The target is a bacterial RNA-binding S4 domain-containing protein: MSMPKTPHVVIISEEPIRLGQFFKLANLAQDGLDAKRVIQQGDVLVNGVLEIRRGRKLGHGDQVKLQDALYLIQLVTNGEIEKG

The starting antibody Fv, numbered sequentially along each chain: VH: EVQLQESGPSLVKPSQTLSLTCSVTGDSITSGAWSWIRKFPGNKLEYMGYIASSGDTGYHPSLKSRISITRDTSKNQYYLQLNSVTTEDTATYYCARLLMDYWGQGTSVTVSS VL: DIVLTQSPATLSVTPGDSVSLSCRASQSIEGELHWYQQKSHESPRLLIKYSDELQSGIPSRFSGSGSGTDFTLSINSVETEDFGMYFCQQVYEMPYTFGGGTKLEIK

This is the structural model for those sequences.
């Protein structure tokens, strides 16, 4: 049956960030060409929907799926996680 | 070199299900996303939908009630099913890698009694 | 759905002419637009991706520009092999719609 996945939390200090910047922050690509290829070839979903734009804006609460790995974006300002 | 090839019937009767296969060589369908597109008489192209590397699908809203895109990763094939066809579904059907840098040759499908 | 309007519908030129084909989106699609060529009885061929990135293997006489809602495909010095249909496609959001096409034909 389905198994819920615990997302990897990725902390950002201001929103929005672009999906390409997210890959750098989450250390998901060793160089920018890898991030560009992965995104543009269709390996990435944002909130369950295919995303092929490196410039897609992400904010608090957005979920990024890369293959089987799930990432949750959390904004933290002045040491506090954004509420709701 | 990536190659895609469509296969399936060239004639389907109204109210039946159109079923097409895209066979992919030179790349794995578990990487990237894979699409179906059709071209109507009169040169109108319509993006029908995709199946992503994760297996998640996305469909054109006008087709959502009757389209299904599935795959068999062991055969490196993905499929189109279009239910309840009418003569308005007569078109050339293409499979393509999402980046649209590789397309199949296209297969002509006529929906007629 | 995002509507792409291509103009002109038909463009008649002599080989050697330089031409521009227009694609206009009904809303901003940033730079998320591809250009294709389709000759009779062939599959579409990707020319330009993401508004201005020339696809590998495409002659440098092809170029693309634009962002937001207005996009242009330019062909410097049209060659006889360039005649055919040209389509734009937005890849900003599903459904990834196509324009209605511009026919490039010999004058």
């Amino acid at each position: 049956m389905s198994m819920p996945k615990t997302p990897h939390v990725v902390i950002i200090s201001e929103e929005p960030i672009r999906l390409g910047q997210f890959f750098k922050l989450a250390n998901l690509a060793q160089d920018g060409l890898d991030a560009k290829r992965v995104i543009q070839q269709g390996d990435v979903l944002v909130n369950g929907v295919l995303e092929i734009r490196r410039g897609r804006k992400l904010g608090h609460g957005d979920q990024v799926k890369l293959q089987d790995a799930l990432y949750l974006i959390q904004l933290v300002t002045n040491g506090e996680i954004e509420k709701g | 070199e990536v190659q895609l090839q469509e296969s399936g019937p060239s004639l389907v009767k109204p109210s039946q299900t159109l079923s097409l296969t895209c066979s992919v060589t030179g790349d794995s369908i578990t990487s990237g996303a894979w699409s179906w597109i059709r071209k109507f008489p009169g040169n109108k192209l319509e993006y029908m939908g995709y199946i992503a590397s994760s297996g998640d699908t996305g469909y054109h809203p006008s087709l959502k009630s009757r389209i299904s895109i599935t795959r068999d990763t062991s055969k490196n094939q993905y499929y189109l099913q279009l239910n309840s066809v009418t003569t308005e579904d007569t078109a050339t059907y293409y499979c393509a890698r999402l980046l649209m840098d590789y397309w199949g040759q296209g297969t002509s499908v006529t929906v007629s009694s | 759905d995002i509507v792409l309007t291509q103009s002109p519908a038909t463009l008649s030129v002599t080989p050697g002419d330089s031409v521009s084909l227009s694609c206009r989106a009904s809303q901003s699609i940033e730079g998320e637009l591809h250009w294709y060529q389709q000759k009779s009885h062939e599959s579409p061929r990707l020319l330009i991706k993401y508004s201005d990135e020339l696809q590998s293997g495409i002659p440098s006489r092809f170029s693309g520009s634009g962002s937001g809602t207005d996009f242009t495909l330019s062909i410097n010095s049209v060659e006889t092999e360039d005649f055919g249909m040209y389509f734009c496609q937005q890849v900003y959001e599903m459904p990834y719609t196509f324009g209605g096409g511009t026919k490039l034909e010999i004058k």

All structures and effects on binding described here are computed, not measured, and may be mistaken.

As for heavy-chain Asp56Trp + light-chain Val91Leu, the binder is predicted to end up binding worse than the starting design, which is the initial baseline. Asp56, in CDR-H2, lies against target Leu45 and forms a salt bridge with target Lys65, while Val91, in CDR-L3, rests on target Ile52. Tryptophan cannot supply that charge pairing, and both new side chains need more room. The candidate has no reliably modelled binding position, so its contacts are unknown and either swap could be responsible.

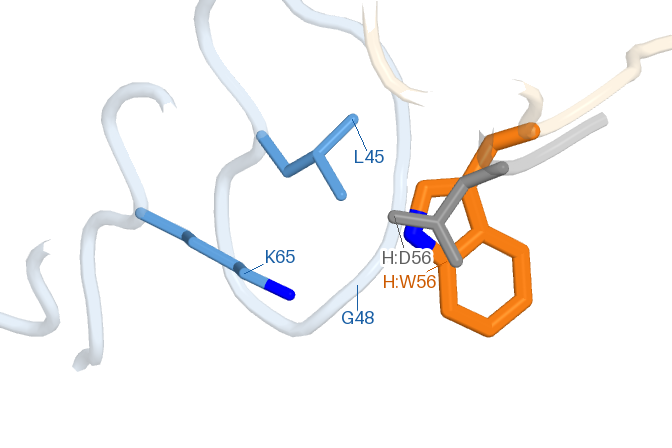
Heavy-chain Asp56Trp near target Leu45, Gly48 and Lys65, with the old side chain in gray, the new one in orange and target residues in blue. Only one of the repeated predictions is pictured each time, with dashes for its possible hydrogen bonds; the discussion ignores those that don't recur across predictions.

When light-chain Glu30Leu is introduced, the predicted complex with the target is much weaker. Glu30, in CDR-L1, makes no consistent contact with the target, and the leucine version cannot be placed with certainty, so contacts do not explain the loss. One possibility is that a negative charge helps at a distance, since this loop faces target Arg53.

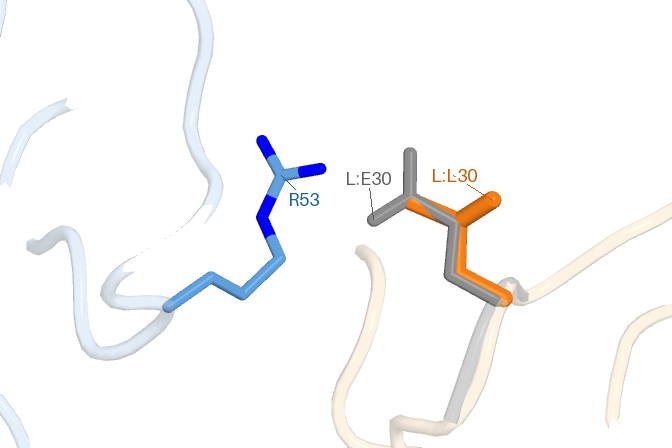
Light-chain Glu30Leu near target Arg53, with the variant overlaid on the earlier design's pose.

Carrying heavy-chain Ser53Tyr, the binder is expected to bind the target more readily. Ser53, in CDR-H2, hydrogen-bonds to target Asp43. Tyrosine reaches further, hydrogen-bonding to the backbone of target Asp43, Lys65 and Gln67 and lying against Asp43, Leu45 and Gln67. A broad ring tipped with a hydroxyl seems to suit this mix of carbon surface and accessible backbone. There are costs: heavy-chain Ala33 loses its backbone hydrogen bond with target Gln41, heavy-chain Asp56 its salt bridge with Lys65, and heavy-chain Leu98 its contact with Ile52. The gains apparently outweigh them, and this candidate becomes the baseline.

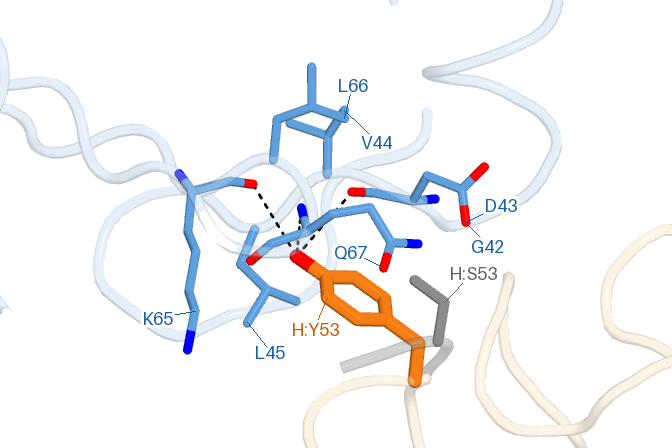
Heavy-chain Ser53Tyr beside target Asp43, Leu45, Lys65 and Gln67.

With heavy-chain Gly32Asp in place, predicted binding is far weaker than for the baseline. Gly32, in CDR-H1, hydrogen-bonds through its backbone to target Asp43. No dependable complex emerges for the candidate, but the swap plausibly adds bulk where the backbone approaches closely and sets one negative charge next to another.

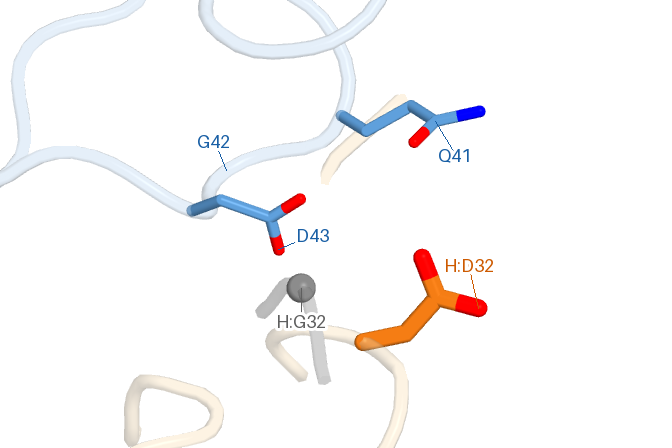
Heavy-chain Gly32Asp near target Gln41, Gly42 and Asp43.

As for heavy-chain Tyr53Arg + Leu99His, the binder is predicted to end up binding much worse. The pair removes the tyrosine that spans target Asp43 to Gln67, along with the CDR-H3 leucine that lies against target Gln40 and Gln41. Arginine might look like a partner for Asp43, but it lacks the aromatic ring, and histidine is more polar and rigid than leucine. The resulting geometry is uncertain, and the two effects cannot be separated.

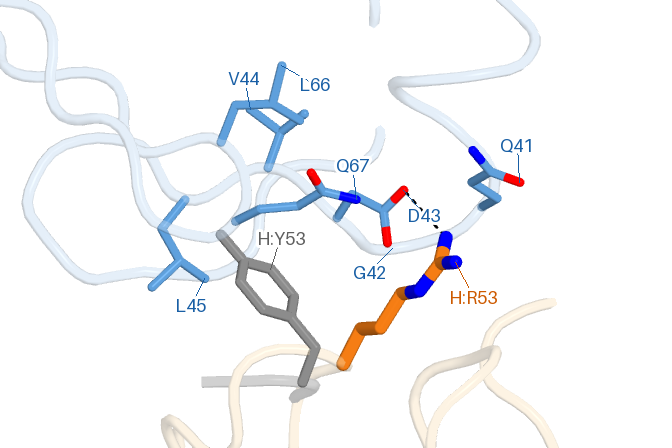
Heavy-chain Tyr53Arg among target Asp43, Leu45 and Gln67.

When heavy-chain Leu98Trp + light-chain Tyr92Ser is introduced, the modelled complex is far weaker. Leu98, in CDR-H3, touches target Leu50. Tyr92, in CDR-L3, lies along target Arg53 and hydrogen-bonds to it, partly through its own backbone. Tryptophan may crowd the first site, and serine gives up the aromatic face that suits an arginine at the second. Both are inferences, as the candidate has no trustworthy pose.

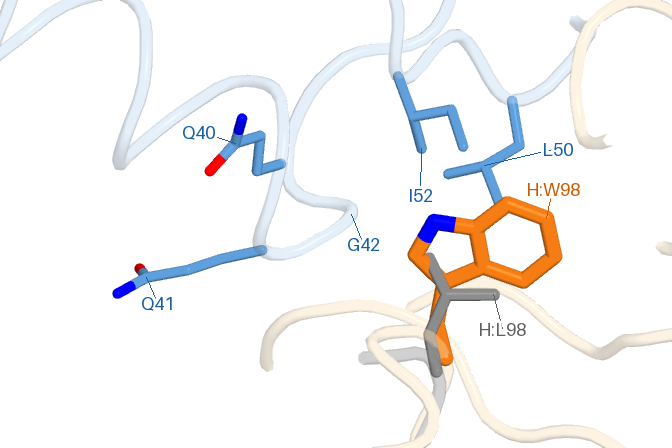
Heavy-chain Leu98Trp near target Gln41, Leu50 and Ile52.

Given heavy-chain Ser54His + Leu98Ile, the binder is expected to bind the target much less readily. Ser54, in CDR-H2, only grazes target Leu45 and Lys65, while Leu98 meets target Leu50. Isoleucine keeps the size and hydrophobicity of leucine but changes its shape, and histidine brings a ring into a spot that held a small residue. Either could fit poorly, and the modelled arrangement is too doubtful to tell which.

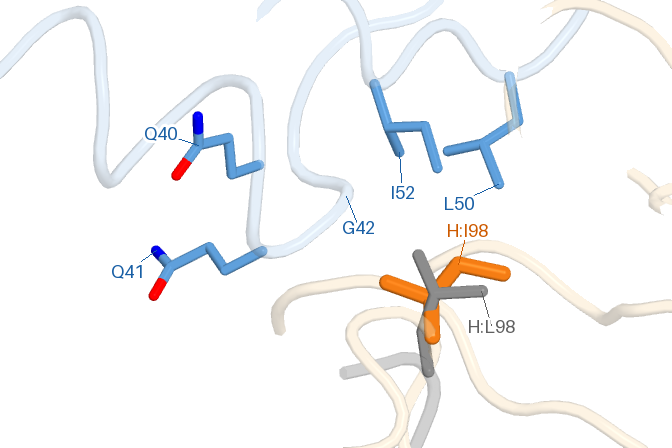
Heavy-chain Leu98Ile near target Gln41, Leu50 and Ile52.

With heavy-chain Leu99Lys + light-chain Tyr92Lys in place, computed binding is far weaker than for the baseline. Lysines replace the leucine against target Gln40 and Gln41 and the tyrosine against target Arg53, and the binder no longer settles convincingly on the target. Repulsion between Lys92 and Arg53 is a reasonable suspect, though the lysine in CDR-H3 may also contribute.

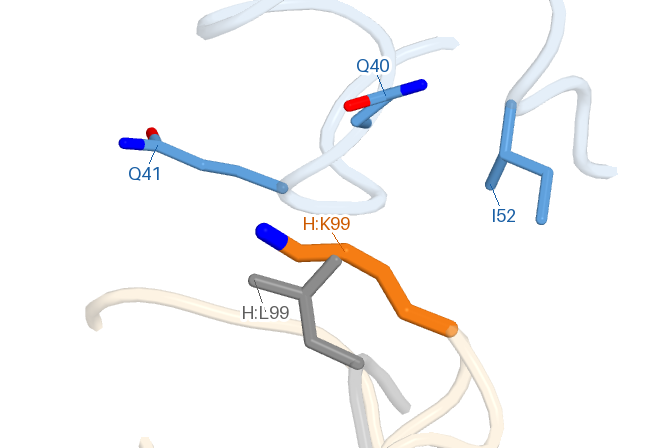
Heavy-chain Leu99Lys near target Gln40, Gln41 and Ile52.

As for heavy-chain Ser31Leu + light-chain Tyr50Ile, the binder is predicted to end up binding worse. In CDR-H1, Leu31 only skims target Asp43 and Gln67, just as serine does, so the added hydrophobic bulk finds little to cover. In CDR-L2, Tyr50 lies against target Gln40, which the shorter isoleucine scarcely reaches. That lost packing is the likelier cause, although neither swap is tested alone.

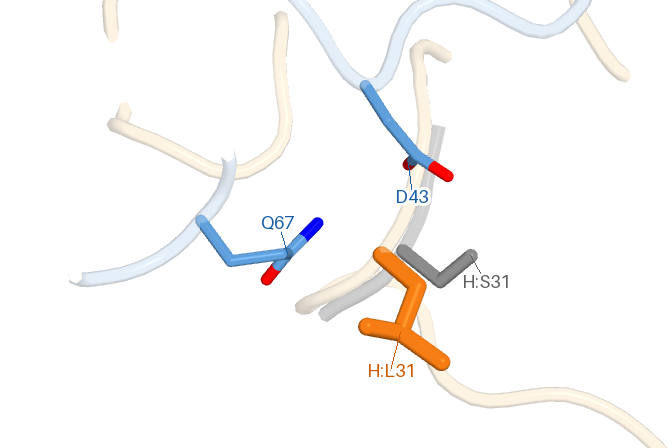
Heavy-chain Ser31Leu near target Asp43 and Gln67.

When heavy-chain Ala33Leu is introduced, the predicted complex is much weaker. The methyl group of Ala33, in CDR-H1, already touches target Leu50. Leucine would match that partner chemically, yet no reliable binding position is found. The likely problem is space: a larger side chain here may hold the loop away from the target.

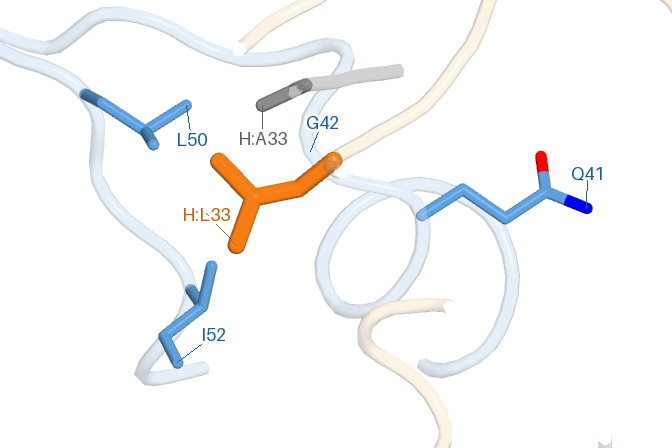
Heavy-chain Ala33Leu near target Gln41, Gly42, Leu50 and Ile52.

Bearing heavy-chain Tyr50Ser + Tyr53Thr, the binder is expected to bind the target far less readily. Heavy-chain Tyr50, in CDR-H2, both covers target Leu50 and hydrogen-bonds to its backbone, and Tyr53 plays a similar double role around target Asp43 and Gln67. Serine and threonine keep a hydroxyl but have neither the reach nor the ring. Losing both tyrosines at once probably strips away too much, though the new contacts cannot be established.

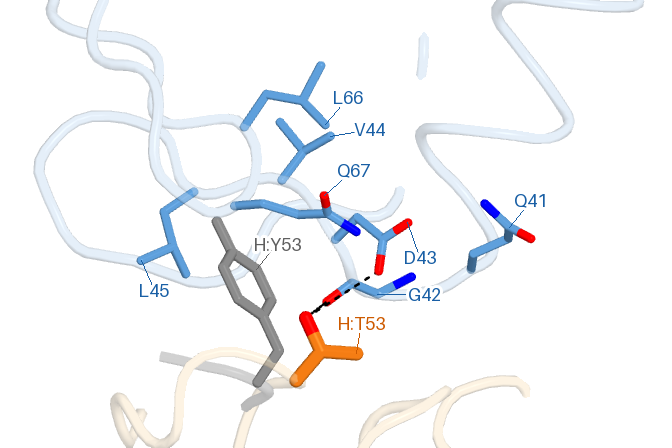
Heavy-chain Tyr53Thr among target Asp43, Leu45 and Gln67.

With heavy-chain Leu98Val + Leu99Pro in place, predicted binding is stronger than for the baseline. Val98 touches target Ile52, whereas Leu98 touched Leu50. Pro99 only brushes Gln40, giving up the leucine's packing against Gln40 and Gln41. Elsewhere, light-chain Tyr50 gains a hydrogen bond to the backbone of target Ile52. A more compact and possibly stiffer CDR-H3 may let the light chain seat better, but the credit belongs to the pair. Both swaps are carried into the new baseline.

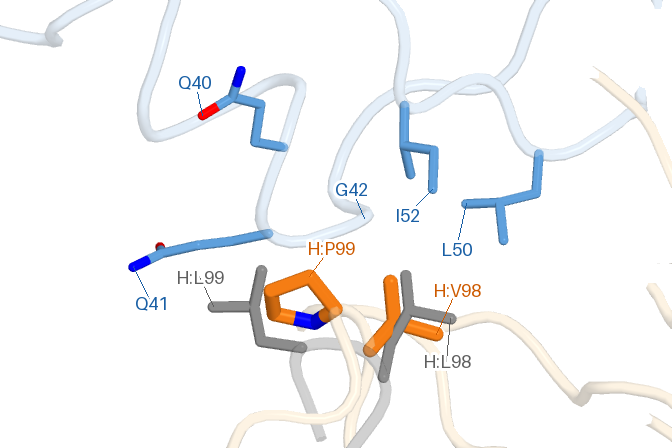
Heavy-chain Leu98Val + Leu99Pro near target Gln40, Gln41, Leu50 and Ile52.

As for heavy-chain Pro99His + light-chain Val91Glu, the binder is predicted to end up binding much worse. Pro99 has little contact to lose, being at the edge of target Gln40, but histidine is larger and lifts proline's restraint on the loop. Glu91 would put a charge where valine meets hydrophobic target Ile52, which is usually costly. The candidate's placement is unresolved, so both explanations remain tentative.

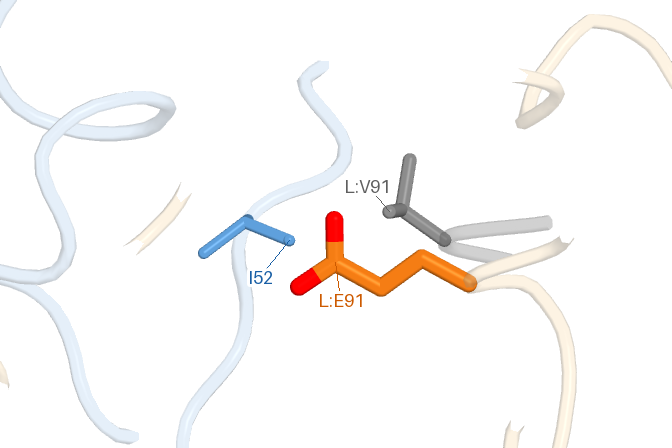
Light-chain Val91Glu near target Ile52, with the variant overlaid on the earlier design's pose.

When light-chain Tyr50Thr + Tyr92Glu is introduced, the modelled complex is far weaker. Glu92 keeps the backbone hydrogen bond and packing with target Arg53 and adds a salt bridge to it, while light-chain Glu30 gains a salt bridge with target Arg18. Thr50, however, hardly reaches target Gln40 and loses the hydrogen bond to the Ile52 backbone. Heavy-chain Tyr53 also loses its bond to the Asp43 backbone, and heavy-chain Asp56 parts from Leu45. The new charge pairs apparently cannot make up for packing and backbone bonds lost across both chains.

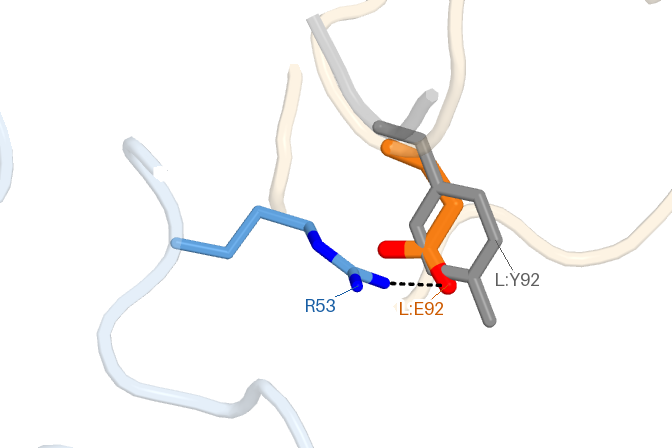
Light-chain Tyr92Glu beside target Arg53.

Carrying heavy-chain Tyr50Phe + light-chain Glu32Ile, the binder is expected to bind the target much less readily. Phenylalanine keeps the ring that covers target Leu50 but lacks the hydroxyl for bonding to its backbone. In CDR-L1, isoleucine removes the acidic side chain lying against target Arg53. Each swap takes a polar group from a suitable partner, and without a credible pose either or both could account for the drop.

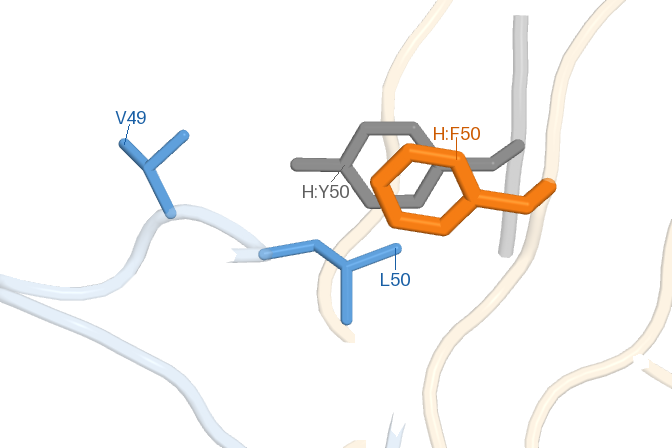
Heavy-chain Tyr50Phe beside target Val49 and Leu50.

With light-chain Glu32Asp + Tyr96Trp in place, computed binding is stronger than for the baseline. Asp32 stays against target Arg53 and forms a salt bridge that glutamate did not, suggesting that the shorter side chain positions its charge better. In CDR-L3, Tyr96 touched target Ile52, and the wider Trp96 covers both Leu50 and Ile52. Heavy-chain Val98 now reaches Leu50 too. Better charge pairing and fuller hydrophobic packing may both contribute, and the two swaps enter the baseline together.

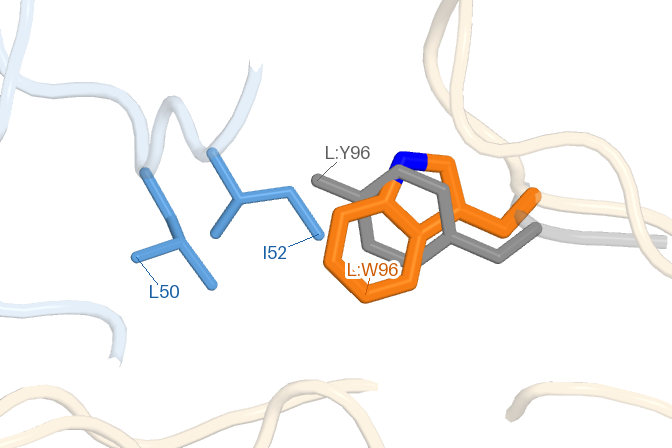
Light-chain Tyr96Trp beside target Leu50 and Ile52.

As for heavy-chain Tyr53Ser + Ser54Gly, the binder is predicted to end up binding about as well as before. Ser53 gives up the tyrosine's bonds to the target backbone and only grazes Asp43 and Gln67, while Gly54 has no consistent contact. Heavy-chain Val98 also loses target Leu50. In exchange, heavy-chain Ala33 regains its backbone hydrogen bond with target Gln41 and meets Gly42, and light-chain Met94 meets target Val49. This slightly different seating seems to offset the missing tyrosine, but the baseline stays as it is.

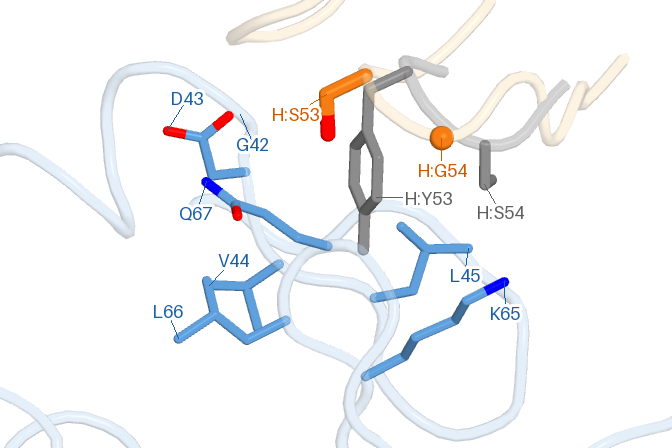
Heavy-chain Tyr53Ser + Ser54Gly near target Asp43, Leu45, Lys65 and Gln67.

When heavy-chain Tyr53Ser + Ser54Asn is introduced, the predicted complex is much weaker. Ser53 again only grazes target Asp43 and Gln67, and Asn54 makes marginal contact with target Lys65, Gln67 and Asp68. Heavy-chain Val98 loses target Ile52, and no compensating contacts appear. This candidate differs from the previous one only at position 54, so glycine's small size or backbone freedom may be what makes the loss of tyrosine tolerable there.

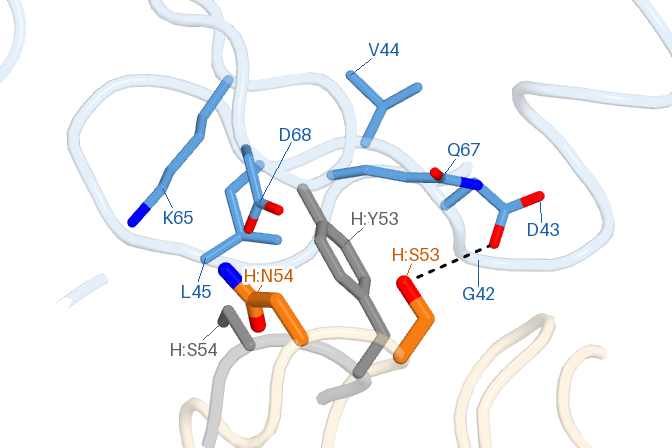
Heavy-chain Tyr53Ser + Ser54Asn near target Asp43, Lys65, Gln67 and Asp68.

The best design overall combines heavy-chain Ser53Tyr + Leu98Val + Leu99Pro with light-chain Glu32Asp + Tyr96Trp. It is predicted to bind far better than the starting design, and its interface is modelled with confidence.

Its sequence is: VH: EVQLQESGPSLVKPSQTLSLTCSVTGDSITSGAWSWIRKFPGNKLEYMGYIAYSGDTGYHPSLKSRISITRDTSKNQYYLQLNSVTTEDTATYYCARVPMDYWGQGTSVTVSS VL: DIVLTQSPATLSVTPGDSVSLSCRASQSIEGDLHWYQQKSHESPRLLIKYSDELQSGIPSRFSGSGSGTDFTLSINSVETEDFGMYFCQQVYEMPWTFGGGTKLEIK

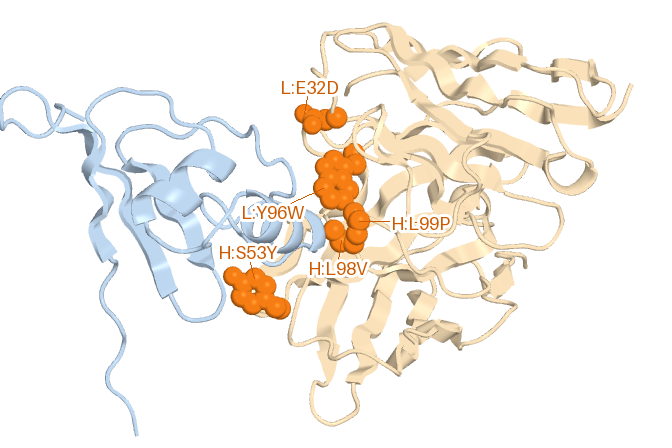
The whole final complex, with the target in pale blue, the binder in pale orange and side chains that differ from the start as orange spheres.

For this target, the predictions favor a closely fitted hydrophobic cover over Leu50 and Ile52, provided by small residues at heavy-chain 33 and 98 and light-chain 91, together with tryptophan at light-chain 96. A compact proline at heavy-chain 99 goes well with Val98. Around this patch, they favor tyrosines that both pack and bond to the target backbone: heavy-chain Tyr50 at Leu50, light-chain Tyr50 at Gln40 and Ile52, and heavy-chain Tyr53 at Asp43, Lys65 and Gln67. The last of these can give way to serine if position 54 becomes glycine. Target Arg53 is best served by light-chain Asp32 and Tyr92, while light-chain Glu53 pairs with target Lys36 and heavy-chain Asp56 rests against target Leu45.

The predictions argue against replacing heavy-chain Gly32 with aspartate, enlarging heavy-chain Ala33, or trading light-chain Glu30 for leucine, even though that glutamate makes no direct contact in the best design. Less certainly, because the swaps come in pairs, they disfavor bulky or basic residues in CDR-H3, a charge against target Ile52, a positive charge beside target Arg53, and shortening Tyr50 in either chain, even when salt bridges are gained elsewhere.